# Side-chain changes in a minibinder against Actinomycetes PRTRC system protein B

The binder covered a set of strands and their adjoining loops on PRTRC system protein B from Actinomycetes. Valine, leucine, alanine and glycine made up much of this surface, alongside aromatic, polar and charged residues.

Target sequence: MTIAALLRHHGVNVPRWVTIDGQIVFDNVTTTPANSSHPAHGTVTPVANHTFHGGENPPADKGTETSPWWNDAPRFNRHRAAMDKSFPGWVYLAATDDEAPSWGGTIDTGRGKFLVAIYPRRDEGLPRITVLGPKLGVNAGRRWIPSPHLYLNGTLCVAAAEDWNPREHTVATAASWAAHWLAAYTEWRMTRRWPVEGSQGIAV

Starting binder, 74 residues: MRNVRFRLDPGATDEQAAIAYVMAFLLLMPDDHPARAPARRLLQDYDGDPKASLREFIRILREYGAEPILEAFA

Predicted starting complex, target first:
Amino acid sequence: MTIAALLRHHGVNVPRWVTIDGQIVFDNVTTTPANSSHPAHGTVTPVANHTFHGGENPPADKGTETSPWWNDAPRFNRHRAAMDKSFPGWVYLAATDDEAPSWGGTIDTGRGKFLVAIYPRRDEGLPRITVLGPKLGVNAGRRWIPSPHLYLNGTLCVAAAEDWNPREHTVATAASWAAHWLAAYTEWRMTRRWPVEGSQGIAV
Amino acid sequence: MRNVRFRLDPGATDEQAAIAYVMAFLLLMPDDHPARAPARRLLQDYDGDPKASLREFIRILREYGAEPILEAFA
């Protein structure tokens, strides 16, 4: 079964995992309480359920607290640990007085390599996910056609707000959703058909 | 070493350092900084080779007066 056929299957009933390099796998995973692994790829991380969106403005960050949540070591260290386990090759930049902490790394879908940065939000909403390069779309003659499933500002719209649960999910969850988005994107680039059901608003 | 704002993990690879420099530039430079357009054009054509992209990115920073980003790290 091709990657395209597997990506087109309805996601809630087909488990997905991501490798440490960002490739999506669909089977041959052995799960223990401590870990999931694939014989060819080693450590893999489950991709939590989500639905792609797009064509809308990203939600505003409503965080107003003087001391952001990432200053609470137990809360923040859960994200560090998850990223170190799921995406150990990514770089981490600690928060500054004015800037949130961030992670960056390469996602290799097997069909393309993407430079990705993830920025937590002060309100603990879905982290902002930016593909630093390459740009996301296709040329159609002299016209650039941007990818579906982007926010209007060009960042990835990997999930609906209700998919994100800050008590259960971490930056690694967001990174796994980005990898799944990019797998679907690389299929869309080749076929002009997005292989996973989602929604796409039309700008007015 | 003055005005250090970030630390890389010990043992960071050249690839990780390259990614960190790009991220720091995008976070710290004003939206209208003249280096942003050439940096964006470089990244738009990213081909998966972060070392080659880093070399060209550093050249852009120097040409457009953004060397302080390189000094933001310990």

At the outset, the binder's first helix lay against the target strands, while the end of its second helix and the following loop met the target around Pro134 and Lys135. All structures and binding effects described here came from computation, not measurement. Each design was made from, and compared with, the best one up to that point, termed the current lead.

(1) The change p.Leu43His replaced a leucine in the binder's second helix that grazed target Leu115 and the stretch from Leu132 to Lys135. This design was predicted to bind far more loosely and was set aside. It could not be placed reliably on the target. A polar ring may have been a poor match for these largely nonpolar neighbours, or may have disturbed the binder's own packing.

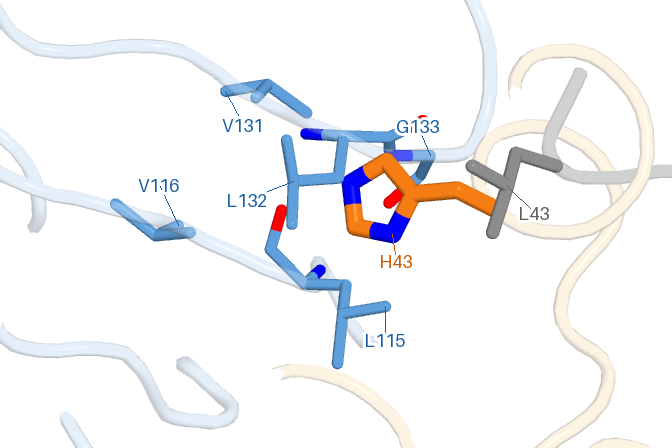
The p.Leu43His variant laid onto the earlier pose, with the old side chain in gray, the new one in orange and target residues, including Leu115, Leu132 and Gly133, in blue. Each close-up shows one of several predicted models, with close polar atoms joined by dashes; the text follows the consensus of the predictions, so the two can differ.

(2) In p.Phe6Tyr, a hydroxyl was added to a binder loop residue that rested against target Leu93 and Thr96. The computed verdict was better, and the design became the current lead. Tyrosine kept the same partners, so the contacts did not explain the gain.

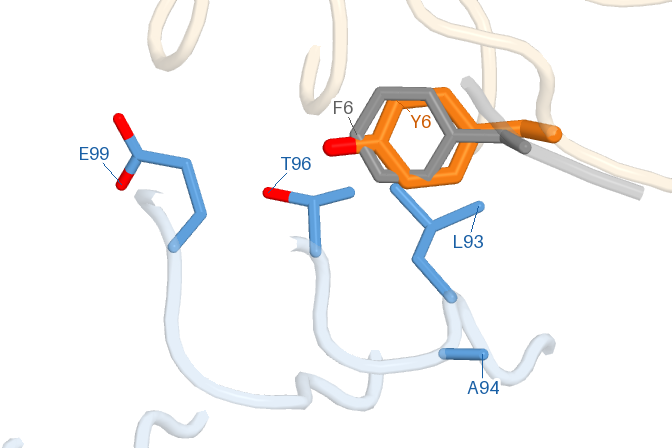
The p.Phe6Tyr change beside target Leu93, Ala94, Thr96 and Glu99.

(3) The pair p.Leu43Gln + p.Tyr46Gln altered the lightly contacting binder Leu43 and a loop tyrosine that lay against target Lys113, Leu115, Gly133 and Pro134. When both were applied, predicted binding fell sharply, and neither was kept. No dependable binding arrangement emerged. Two polar amides probably could not replace the lost nonpolar and aromatic surface, although their effects were not separated.

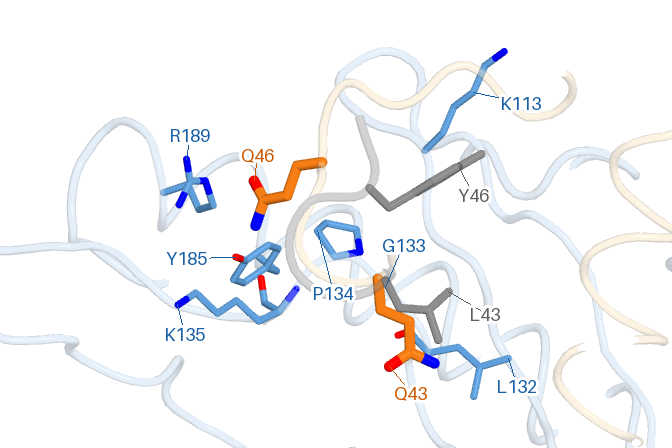
The p.Leu43Gln + p.Tyr46Gln variant laid onto the earlier pose, near target Lys113 and Leu132 to Lys135.

(4) The changes p.Met23Glu + p.Leu26Trp both fell in the binder's first helix. The methionine had reached across target Leu93, Ser102, Trp103, Gly104 and Ala117, whereas the leucine only brushed target Leu132. Modelled binding was far below that of the current lead, and the pair was dropped. The binder's position became uncertain. Burial of a charge, crowding by the large indole, or both could have been responsible.

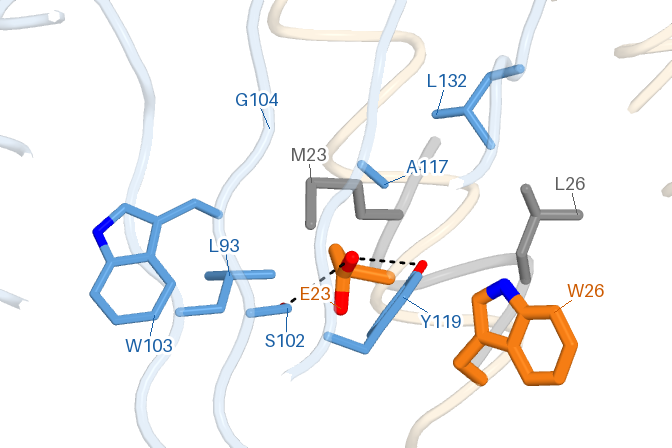
The p.Met23Glu + p.Leu26Trp changes with target Leu93, Ser102 to Gly104, Ala117, Tyr119 and Leu132.

(5) The single change p.Met23Tyr replaced the same methionine, seated over the target strands around Gly104. The design was expected to hold the target much more loosely and was discarded. Its contacts could not be assigned with confidence. A rigid phenol ring presumably could not follow a surface to which flexible methionine had conformed.

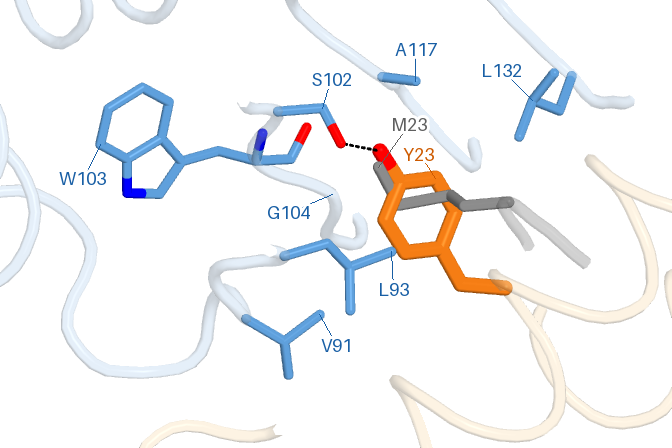
The p.Met23Tyr change among target Val91, Leu93, Ser102 to Gly104 and Ala117.

(6) In p.Ala20Val + p.Leu26Val, valine replaced two first-helix residues with marginal contacts, the alanine to target Val91 and Leu93 and the leucine to target Leu132. The prediction was far worse, and the current lead stood. No reliable complex was obtained. Beta-branched valine is less suited to helices than either original residue, and it may also have crowded the interface at binder position 20; neither change was tested alone.

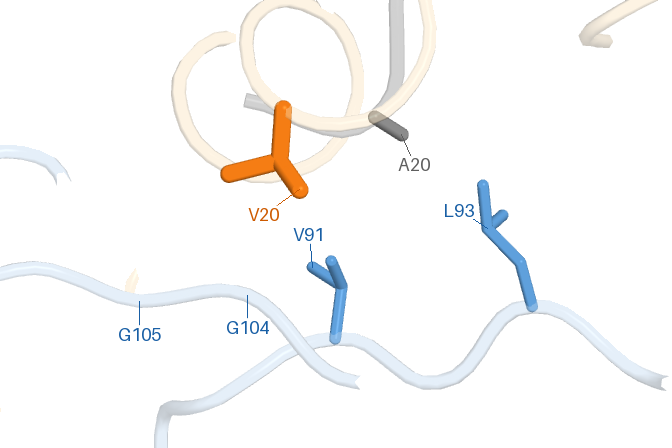
The p.Ala20Val change laid onto the earlier pose, facing target Val91, Leu93, Gly104 and Gly105.

(7) The change p.Arg7Met removed a charge from a binder loop residue that only skimmed target Tyr92. With it applied, computed binding dropped steeply, and it was not retained. The binder shifted: Met7 met target Leu93 and Ala94, and binder Leu43 met target Leu132, but binder Tyr6 and Phe73 both lost their hold on target Leu93. The methionine may have competed with these rings for the same nonpolar patch.

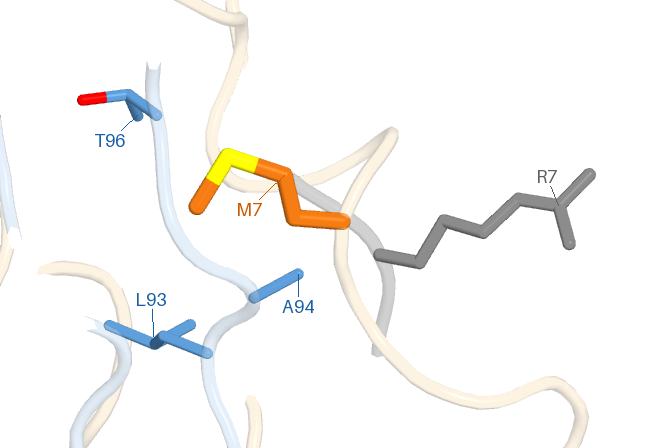
The p.Arg7Met change beside target Leu93, Ala94 and Thr96.

(8) In the second helix, p.Gln44Asp altered a residue that leaned on target Lys135 and shared a backbone-to-backbone hydrogen bond with it. Predicted binding was up, and this design, which also carried Tyr6, became the current lead. Both contacts persisted, and binder Arg40 gained a hydrogen bond to the backbone of target Leu132. That bond, or a negative charge near the lysine, may have helped, although no salt bridge was identified.

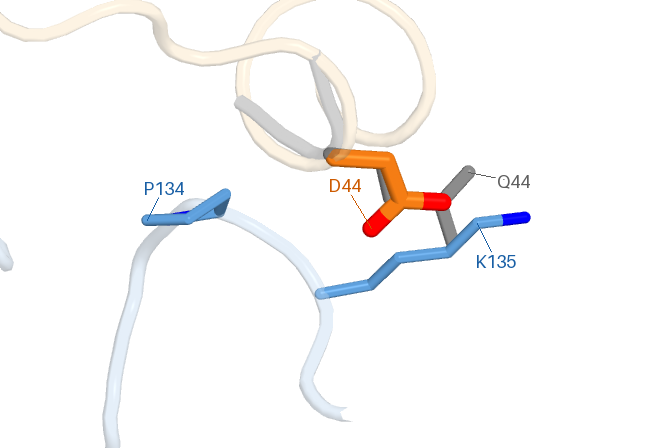
The p.Gln44Asp change next to target Pro134 and Lys135.

(9) The change p.Met23Glu was made alone, at the methionine spanning target Leu93, Ser102 to Gly104 and Ala117. The design was modelled as binding far more loosely and was not kept. It had no well-defined position on the target. Glutamate was thus sufficient for a large loss without the tryptophan of design 4, probably because burying a carboxylate without a countercharge is costly.

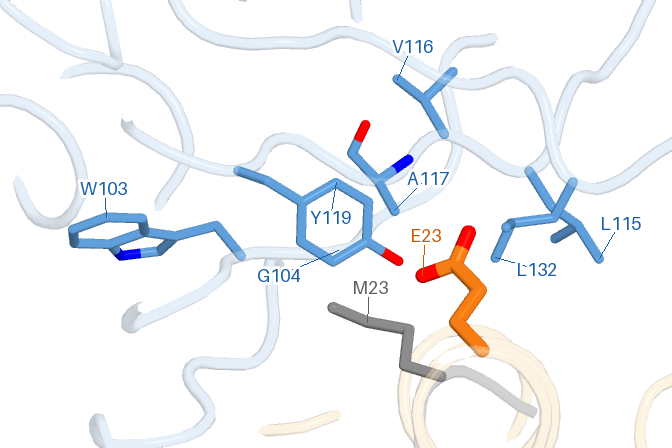
The p.Met23Glu variant laid onto the earlier pose, near target Trp103, Gly104, Leu115, Ala117 and Tyr119.

(10) The pair p.Arg7Lys + p.Met23Leu changed the arginine that skimmed target Tyr92 and the methionine over the target strands, preserving the chemical class of each. The computed result was much worse, and both were dropped. The binder could not be positioned with confidence. Shorter, branched leucine may have lacked the reach of methionine, but a contribution from the lysine could not be excluded.

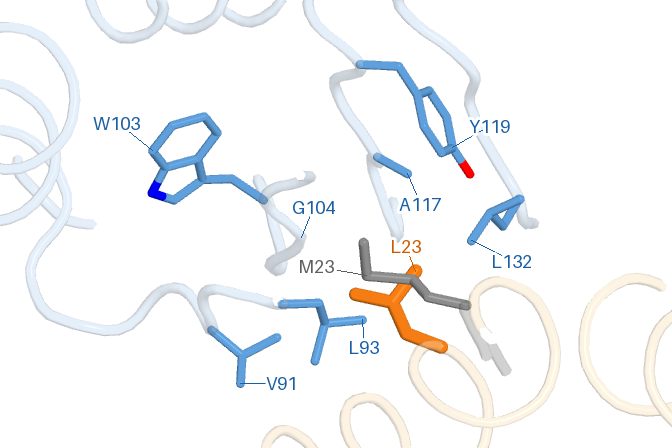
The p.Met23Leu change with target Val91, Leu93, Trp103, Gly104 and Ala117.

(11) The changes p.Ala18Leu + p.Lys51Glu lay in the first and third helices, respectively, where neither original residue touched the target consistently. When they were introduced, predicted binding rose, and both joined Tyr6 and Asp44 in the current lead. Binder Leu18 reached target Leu115, while Glu51 still had no steady partner. Binder Glu15, Val22 and Met23 also gained packing against target Thr106, Leu132 and Tyr119, respectively. This suggested a better-seated first helix, though neither change could be credited alone.

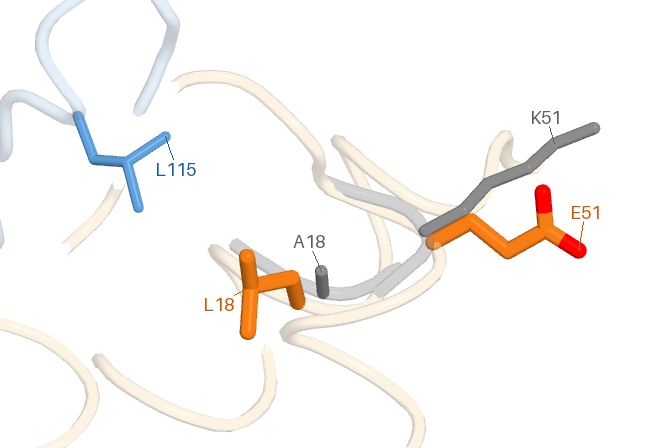
The p.Ala18Leu + p.Lys51Glu changes, shown with target Leu115.

(12) In p.Leu43Phe + p.Asp44Leu, the changes affected the leucine that grazed target Leu115 and Leu132 to Lys135, and the aspartate that engaged target Lys135. Modelled binding was about level with the current lead, which was retained. Binder Phe43 settled against target Leu115, and Leu44 kept both lysine contacts, consistent with a backbone bond needing no particular side chain. However, binder Leu18, Val22 and Met23 lost the contacts gained in design 11, so gains and losses may have cancelled.

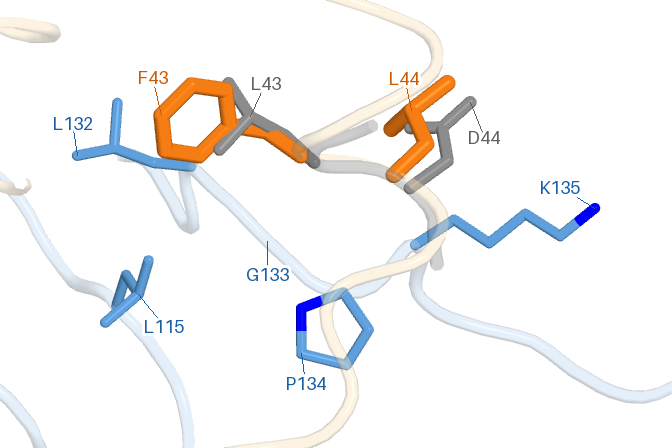
The p.Leu43Phe + p.Asp44Leu changes beside target Leu115 and Leu132 to Lys135.

(13) The first-helix pair p.Glu15Asp + p.Leu27Gln replaced a glutamate that lay against and hydrogen-bonded to target Thr106, and a leucine touching target Glu99 and Tyr119. The design was predicted to bind much like the current lead and was not adopted. Of those contacts, Asp15 kept only the hydrogen bond and Gln27 only the one with Glu99; binder Tyr6 also parted from target Thr96. The lost packing was apparently dispensable or offset.

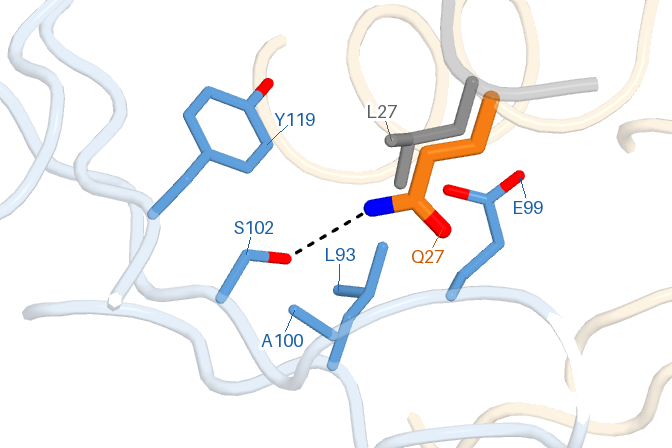
The p.Leu27Gln change near target Leu93, Glu99, Ser102 and Tyr119.

(14) The change p.Glu15Thr placed a short, neutral side chain at the binder position that partnered target Thr106. The computed verdict was far worse, and glutamate was kept. The binder moved, leaving Thr15 in faint contact with target Leu93 and Glu99, while binder Val22 and Met23 lost target Leu132 and Tyr119, respectively. Since aspartate had been tolerated, a carboxylate bonded to Thr106 may have helped hold the helix in register.

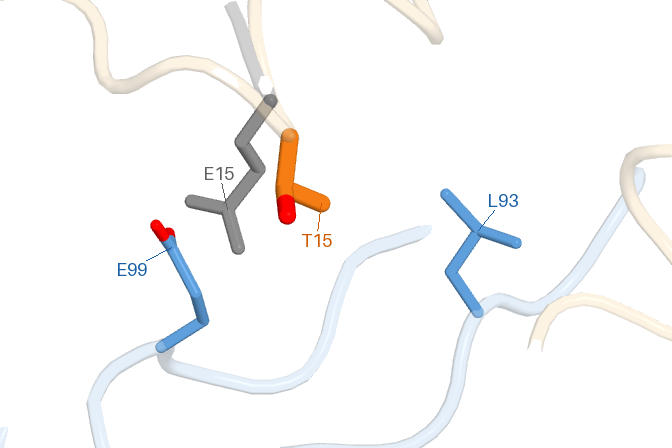
The p.Glu15Thr change near target Leu93 and Glu99, with the old binder laid onto the new pose.

(15) The change p.Tyr6Phe removed the hydroxyl from the binder ring resting on target Leu93 and Thr96. With it applied, predicted binding stayed roughly flat, and tyrosine was retained. Phenylalanine kept both partners, although binder Leu27 lost target Tyr119. The advantage of tyrosine in design 2 therefore seemed to depend on the surrounding sequence.

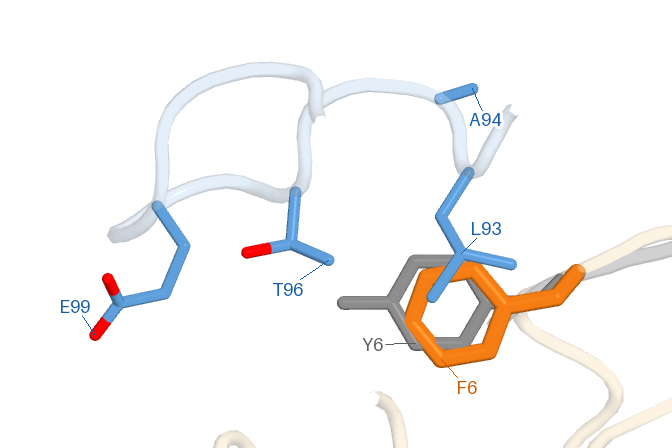
The p.Tyr6Phe change beside target Leu93, Ala94, Thr96 and Glu99.

The best design overall was design 11, which differed from the start by p.Phe6Tyr + p.Ala18Leu + p.Gln44Asp + p.Lys51Glu. It was predicted to bind far better than the starting binder, and its interface was modelled with confidence.

Final binder sequence: MRNVRYRLDPGATDEQALIAYVMAFLLLMPDDHPARAPARRLLDDYDGDPEASLREFIRILREYGAEPILEAFA

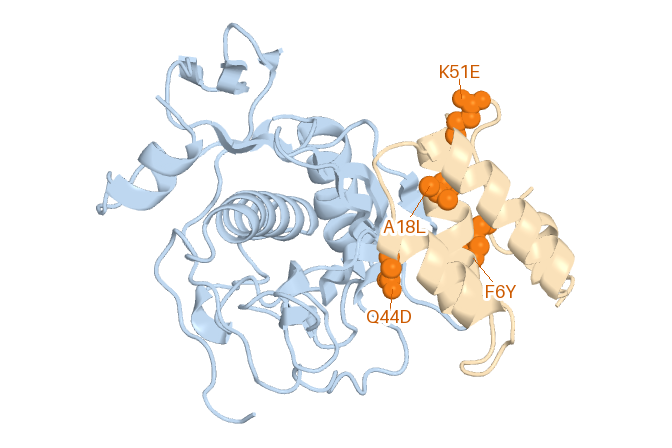
The whole final complex, with the target in pale blue, the binder in pale orange and side chains that differ from the start as orange spheres.

Taken together, the predictions favored a nonpolar face on the binder's first helix, with Leu18, Ile19, Val22 and Met23 covering the target strands around Gly104, Leu115 and Leu132. Flexible methionine appeared especially important, since every design with glutamate, tyrosine or leucine at position 23 fared far worse, although leucine was tried only with a second change. Polar contacts bordered this face: a carboxylate at binder position 15 bonded to target Thr106, and binder Gln16 to the backbone of target Gly89.

Around that helix, the favored designs placed aromatic rings at binder positions 6 and 73 against target Leu93, and binder Tyr46 against target Leu115, Gly133 and Pro134. They kept a hydrophobic residue at binder position 43 and a backbone bond from position 44 to target Lys135, with aspartate preferred to glutamine there. The predictions argued against polar residues at binder position 43, threonine at 15, methionine at 7, and valines at 20 and 26 together.